The starting design was a 92-residue helical minibinder that lay with its first and fourth helices against the target, a DUF4406 domain-containing protein from Mucilaginibacter.

Target sequence: MKQGVYISGKITGLPMQEVTDKFIKAEQYLYKAGFREIINPVFLDHSANKTEDHDQYMKTDIKSMMDCNTIYVLPCWKDSKGAKIELQLAIQLNFNIIWGD

Starting binder: DRVEEVEGLAVEIVSLQKENPEELRKRREELFKKFERVLERMIEKARGRSEEKLQELIRARRLVRMASRSKKPRAMLKLLKEALQSAFRAAD

Modelled complex:
Amino acid sequence: MKQGVYISGKITGLPMQEVTDKFIKAEQYLYKAGFREIINPVFLDHSANKTEDHDQYMKTDIKSMMDCNTIYVLPCWKDSKGAKIELQLAIQLNFNIIWGD
Amino acid sequence: DRVEEVEGLAVEIVSLQKENPEELRKRREELFKKFERVLERMIEKARGRSEEKLQELIRARRLVRMASRSKKPRAMLKLLKEALQSAFRAAD
């Protein structure tokens, strides 16, 4: 049974250090809340994806999300096309939804 | 000796891997040595006080050393995530 938590949030258009800090803090929070199977996109390797193949970045993230049954949605998801897609998938696949700070 | 320093180093390594892998290659030794030194300070503080926290910190240091030697980004990122989680457990 899939029991992972996938962290979703805005990445594009933000400094990568800010993104990485927010996502790592989210993982720490989820760990303290009792989750043990946490998929954090900042730790996924996207280096095999070619830069002209933007869709491959999303496919890598979505593939890892399919190992989960819960989505943790960071603030400002409404400003992110990627986070909106992930949230819609989570809703249609009947994920548990946790709204982040 | 603080989890915030460990977190900050992990953030810097991960963000460089994502945005500027060439800069990470130049700074890799510096950043991982700093990471190990912070963990060594935390280990010394835990010694003789909490065996559970001590073992988590020793595990984190081992994982950081393995990450620093990993040639492939996937392995480095996976080991770094595990190291960070061990350090977080020790800080609870």

On helix 1, binder V11 and V14 covered target T20, while binder K18 hydrogen-bonded to target H46 and the backbone of V42 and L44. On helix 4, binder L77 and K81 rested on target F43, K81 formed a salt bridge with target E27, and binder F88 touched target Q28. All structures and binding changes here were computational predictions, not experimental observations. Each trial was made on the template, the best design up to that point, and compared with it.

Trial 1, E12K, left predicted binding about the same. Binder E12 on helix 1 had only grazed target Q17, and lysine found no lasting partner, which probably explained why reversing the charge mattered so little. The template stayed.

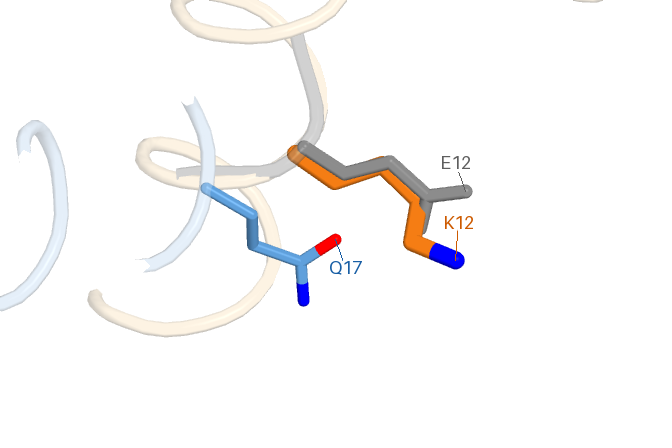
E12K near target Q17, with the old side chain gray, the new one orange and the target's residues blue. In every panel, a dashed line is a polar contact in that particular model; some don't hold up in repeat predictions, and the text doesn't count them.

Trial 2, E7L/E19L, gave a large predicted loss and was dropped. On helix 1, E7 had touched target I24 near the negatively charged D21, and E19 had leaned on target M16. The variant could not be placed reliably on the target, so no new contacts were available to explain the loss.

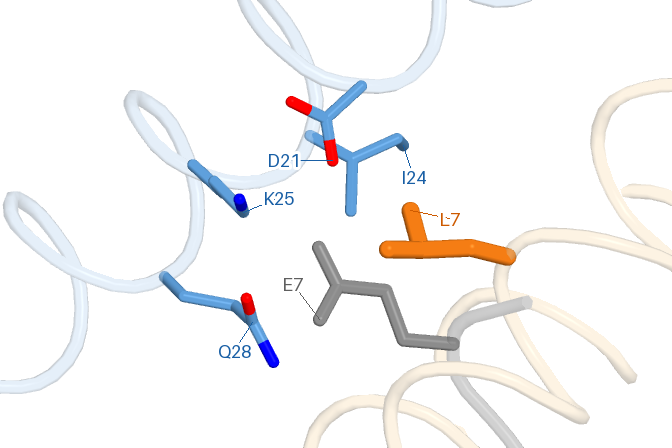
E7L with target D21, I24, K25 and Q28.

Trial 3, E7I, brought a predicted gain and became the template. Isoleucine kept the contact with target I24, and binder F88 now also reached target E27 and Y31. Relief of repulsion from target D21 was a plausible cause. Leucine had removed that charge too, so the previous loss may have come from its different shape or from E19L.

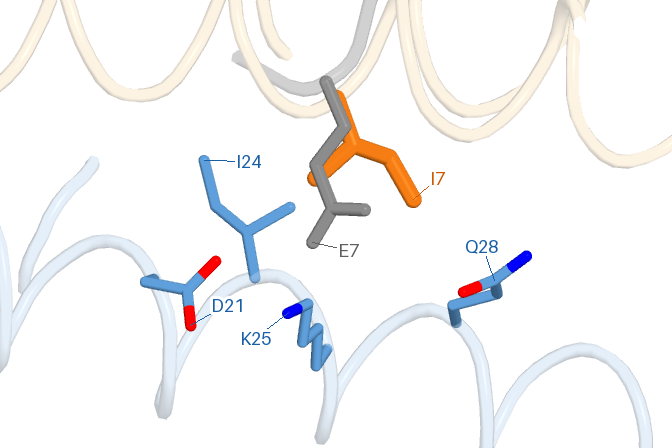
E7I with target D21, I24, K25 and Q28.

Trial 4, R74M/F88Y, was expected to hurt greatly and was discarded. On helix 4, M74 still touched target D45, though without arginine's positive charge. Y88 hydrogen-bonded to target E27 and exchanged target Q28 for R36. The binder shifted, taking its I7 off target I24 and its V11 off target Q17 and D21. Neither replacement could be blamed alone.

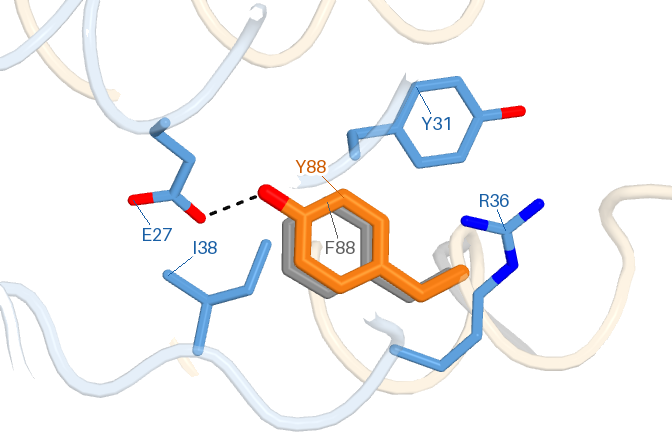
F88Y with target E27, Y31, R36 and I38, the old binder overlaid on the new pose.

Trial 5, E4K/F88N, produced a predicted loss, leaving the template in place. Binder position 4 hardly engaged the target in either form. N88 hydrogen-bonded to target Q28 and still touched Y31, but both it and binder Q85 lost their hold on target E27. A small amide probably covered this helical surface less well than an aromatic ring.

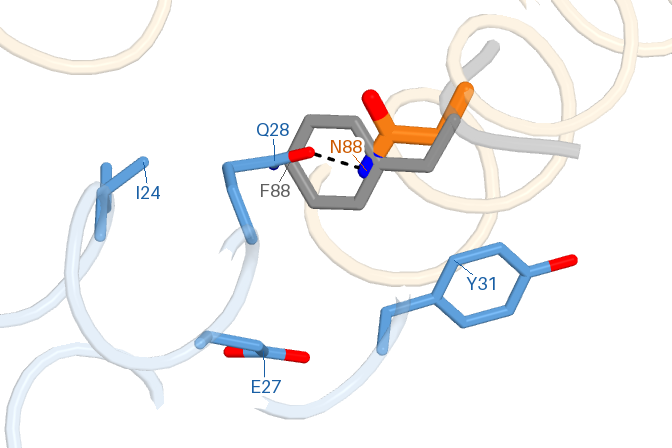
F88N with target I24, E27, Q28 and Y31.

Trial 6, K18N/E19F, was expected to hurt and was not kept. F19 lay against target M16 as glutamate had. N18 retained the bond to the target's V42 backbone but lost those to H46 and the L44 backbone, suggesting that lysine's reach into this loop mattered.

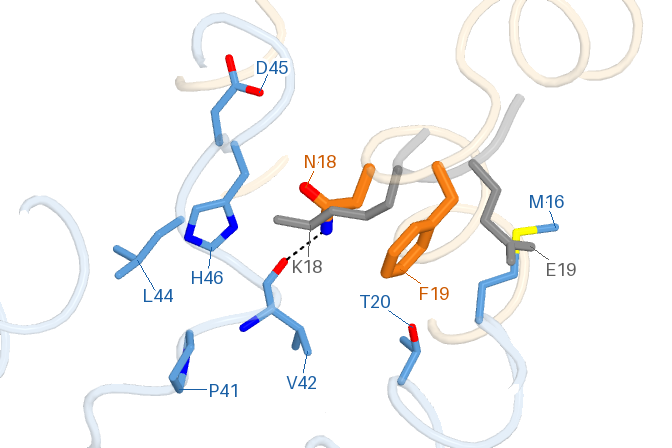
K18N/E19F with target M16, T20, P41, V42, L44, D45 and H46.

Trial 7, S15A, made no appreciable difference to predicted binding, and serine stayed. Alanine on helix 1 met the same target residues, M16 and Q17, so the hydroxyl appeared dispensable.

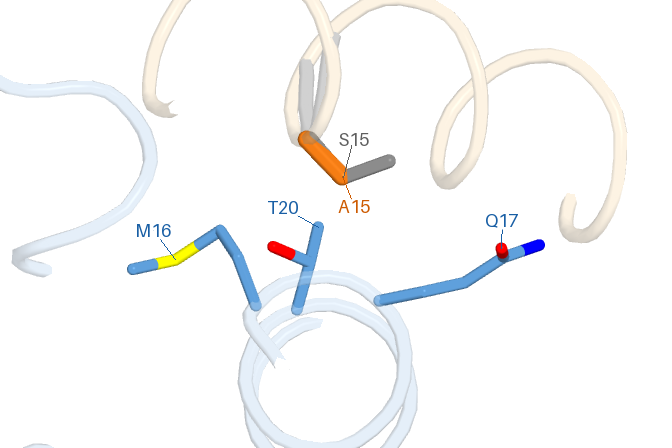
S15A with target M16, Q17 and T20.

Trial 8, K81Q/F88Y, led to a large predicted loss and was set aside. Q81 gave up lysine's links to target E27 and the I38 backbone, bonding to the target's N40 backbone instead. Y88 hydrogen-bonded to target E27, and the binder shifted, pulling V11 and V14 from contacts on the target's Q17 to D21 stretch. The resemblance to trial 4 cast suspicion on tyrosine.

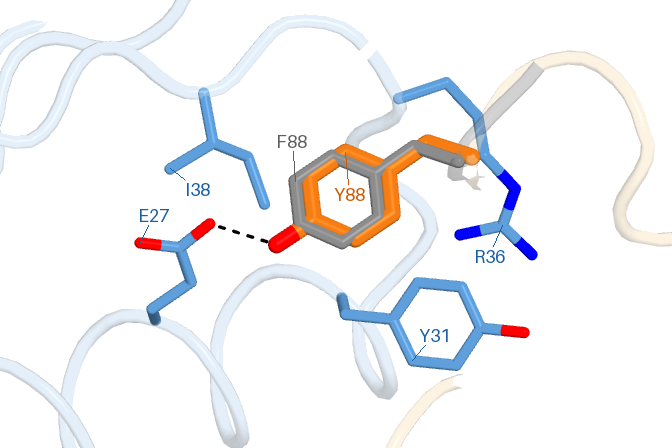
F88Y with target E27, Y31, R36 and I38, the old binder superposed on the new pose.

Trial 9, V11H/R74K, was expected to hurt badly, so the template stood. K74 stayed against target D45. H11 kept valine's neighbors and added hydrogen bonds to target T20 and the Q17 backbone, but binder S15 left target M16 and binder L84 left target I24. The bulkier ring may have disturbed the surrounding fit.

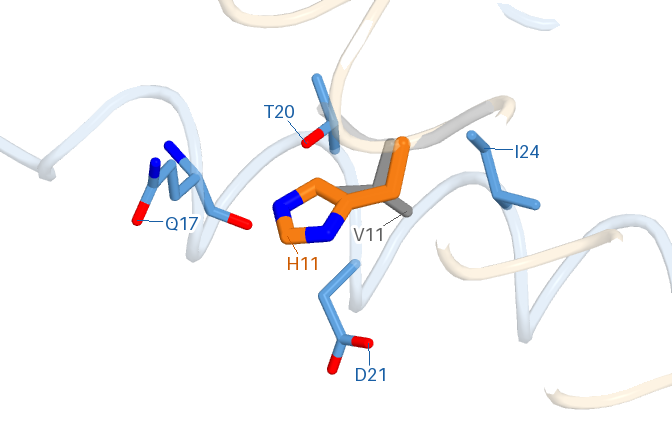
V11H with target Q17, T20, D21 and I24.

Trial 10, E19S/K81Q, yielded a predicted gain, and both replacements entered the template. S19 still touched target M16. Q81 traded the salt bridge with target E27 for a hydrogen bond and close packing, while holding target F43 and the I38 backbone. Binder Q85 gained target Y31, although binder K18 lost its bond to the target's V42 backbone. The credit could not be divided, but a positive charge at position 81 seemed unnecessary.

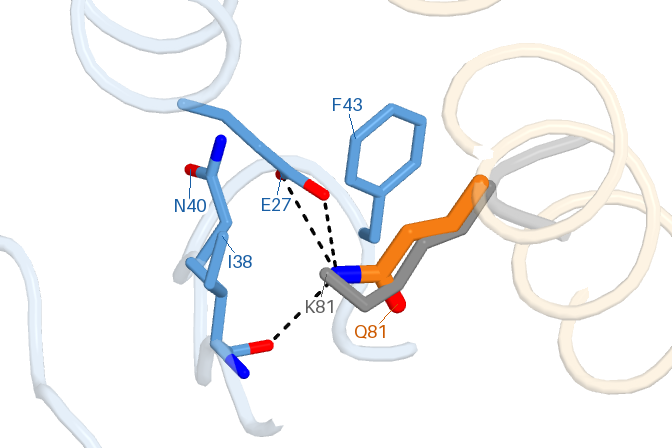
K81Q with target E27, I38, N40 and F43.

Trial 11, A10S, was predicted to be neutral and was not adopted. Both small side chains on helix 1 merely brushed target I24, apparently leaving the added hydroxyl little to do.

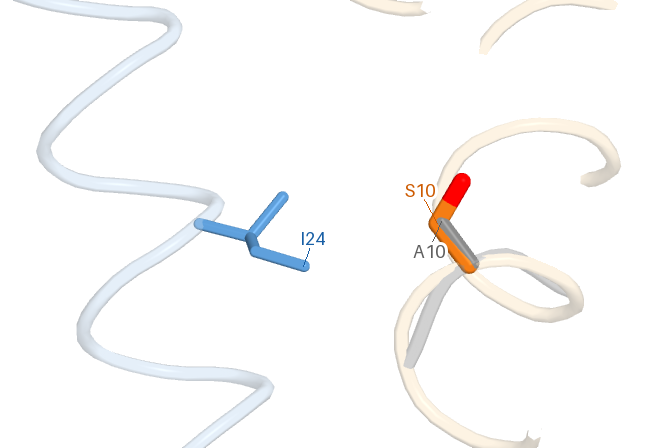
A10S beside target I24.

Trial 12, V11H/Q81R/F88Y, came out as a predicted loss and was dropped. H11 bonded to target D21 but left Q17 and T20. R81 kept target F43 while losing glutamine's hydrogen bonds. Y88 again bonded to target E27 in a shifted pose, and binder V14 came off target T20 and V42. The recurring shift suggested that tyrosine's hydroxyl favored a different seating, though it was not tested alone.

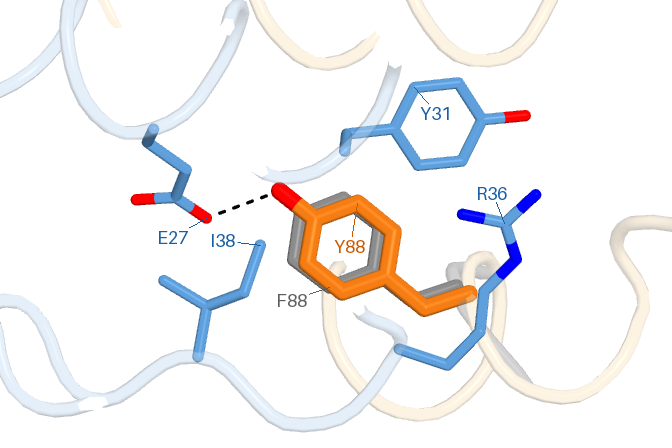
F88Y with target E27, Y31, R36 and I38, the old binder aligned to the new pose.

Trial 13, V3Q/V14R/L80M, carried a large predicted loss and was discarded. Binder positions 3 and 80 remained marginal to the interface. R14 made hydrogen bonds to target T20 and the V42 backbone but lost valine's contact with target F43, and binder K18 let go of target V42 and L44. A long, charged side chain probably fitted poorly in this largely nonpolar patch.

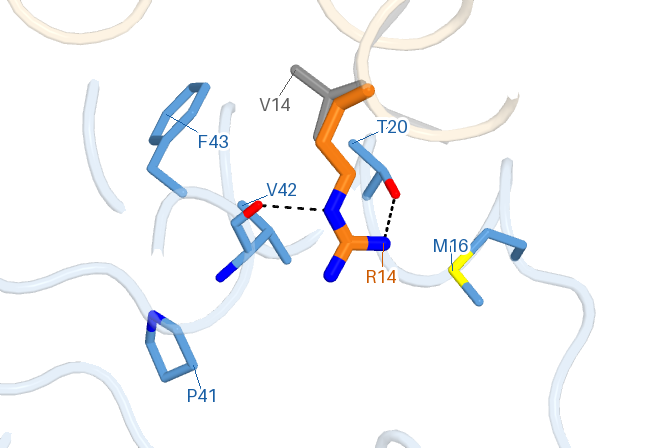
V14R with target M16, T20, P41, V42 and F43.

Trial 14, V3Q/L84K, was expected to hurt severely and was not kept. Binder L84 on helix 4 had rested on target I24 and F43. Lysine left I24 to pair with target E27 and the I38 backbone. The binder shifted, bringing Q3 onto target Y31 and lifting V11 and V14 off target T20. The new salt bridge apparently could not repay the lost packing.

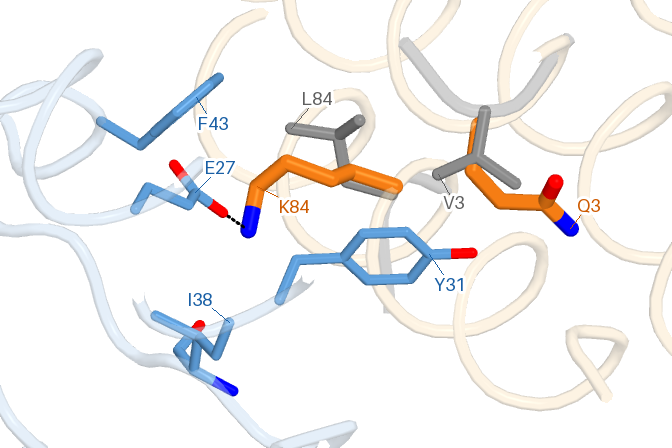
V3Q/L84K with target E27, Y31, I38 and F43, the old binder overlaid on the new pose.

Trial 15, I43V/F88W/R89K, was expected to help and became the template. W88 kept target E27, Q28 and Y31 and extended to I24, although binder I7 slipped from target I24 and binder L84 from target F43. K89 still lay on target Y31, losing arginine's hydrogen bond but also its closeness to the positive target R36. Binder V43 on helix 2 made no lasting target contact. Broader aromatic coverage and reduced repulsion were both plausible contributors.

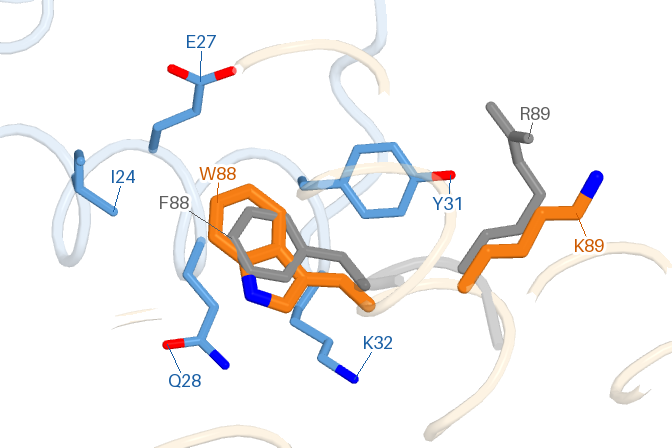
F88W/R89K with target I24, E27, Q28, Y31 and K32.

Trial 16, I7R/P73V/L84F, resulted in a predicted loss, and the template stayed. R7 formed a salt bridge with target D21 but approached the like charge of target K25. V73 settled against target D45. F84 spread across target I24 and Q28, while binder W88 lost target I24 and E27, perhaps because the rings competed for room.

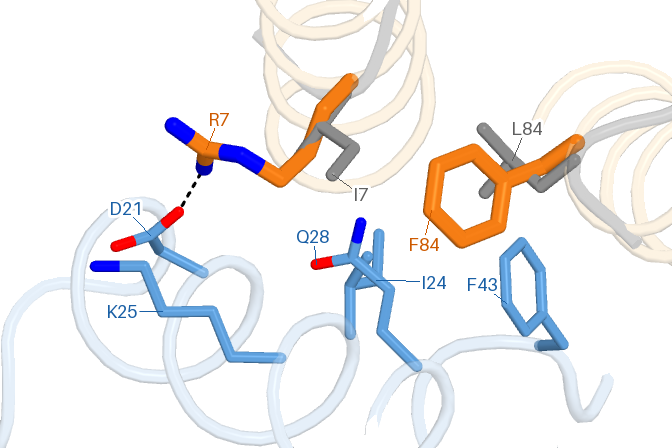
I7R/L84F with target D21, I24, K25, Q28 and F43.

Trial 17, L57A/L80I/A87V, was expected neither to help nor to hurt and was not carried forward. Binder positions 57 and 87 stayed clear of the target. On helix 4, I80 and L84 both closed onto target F43, and the contacts did not explain why this brought no benefit.

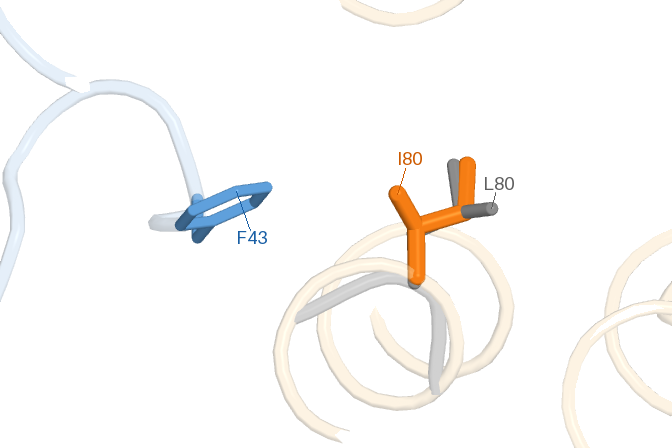
L80I beside target F43.

Trial 18, Q17H/I58L/A87V, left predicted binding essentially unchanged, and the template was retained. Binder H17 on helix 1 only skimmed target D45, and the other replacements, on helices 3 and 4, had no stable partner on the target.

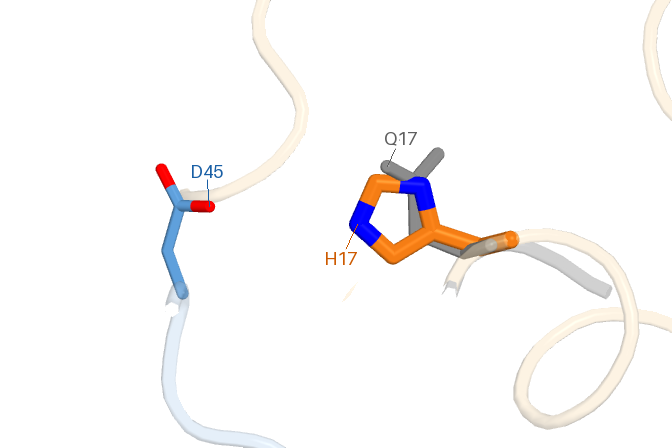
Binder Q17H beside target D45.

The best design was the template from trial 15, carrying E7I/E19S/I43V/K81Q/F88W/R89K. It showed a large predicted gain over the start, with a confidently modelled interface.

Final binder: DRVEEVIGLAVEIVSLQKSNPEELRKRREELFKKFERVLERMVEKARGRSEEKLQELIRARRLVRMASRSKKPRAMLKLLQEALQSAWKAAD

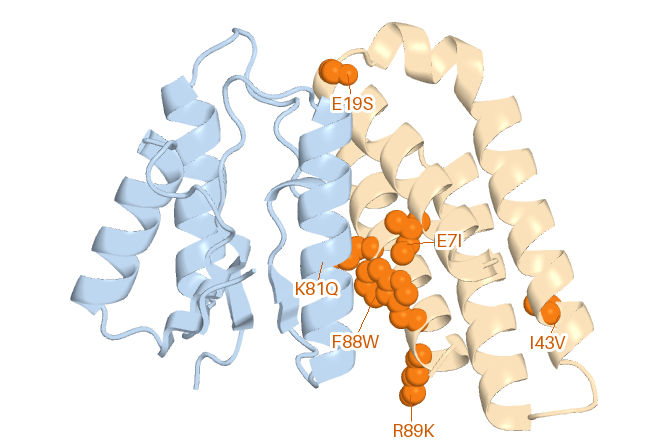
The final complex, with the target pale blue, the binder pale orange and side chains that differ from the start as orange spheres.

On binder helix 1, the predictions favored compact nonpolar residues at 11 and 14, against target T20 and the V42 and F43 patch, and a long lysine at 18 to reach the target loop around H46. Small side chains sufficed at 15 and 19, beside target M16. Uncharged isoleucine suited position 7, near the opposite charges of target D21 and K25, and was the only replacement to give a predicted gain alone.

On helix 4, they favored glutamine at 81, hydrogen-bonding to target E27 and the I38 backbone, leucine at 84 on target I24, and tryptophan at 88 spanning target I24 to Y31, alongside lysine at 89. Binder R74, L77 and Q85 completed this face, although the latter two were never varied. The designs predicted to bind less well included those with bulky polar residues at 11 or 14, a shorter side chain at 18, lysine or phenylalanine at 84, or tyrosine or asparagine at 88, all tested alongside other replacements. Above all, the predictions argued against adding a hydrogen bond or salt bridge at the expense of the packing that seated both helices.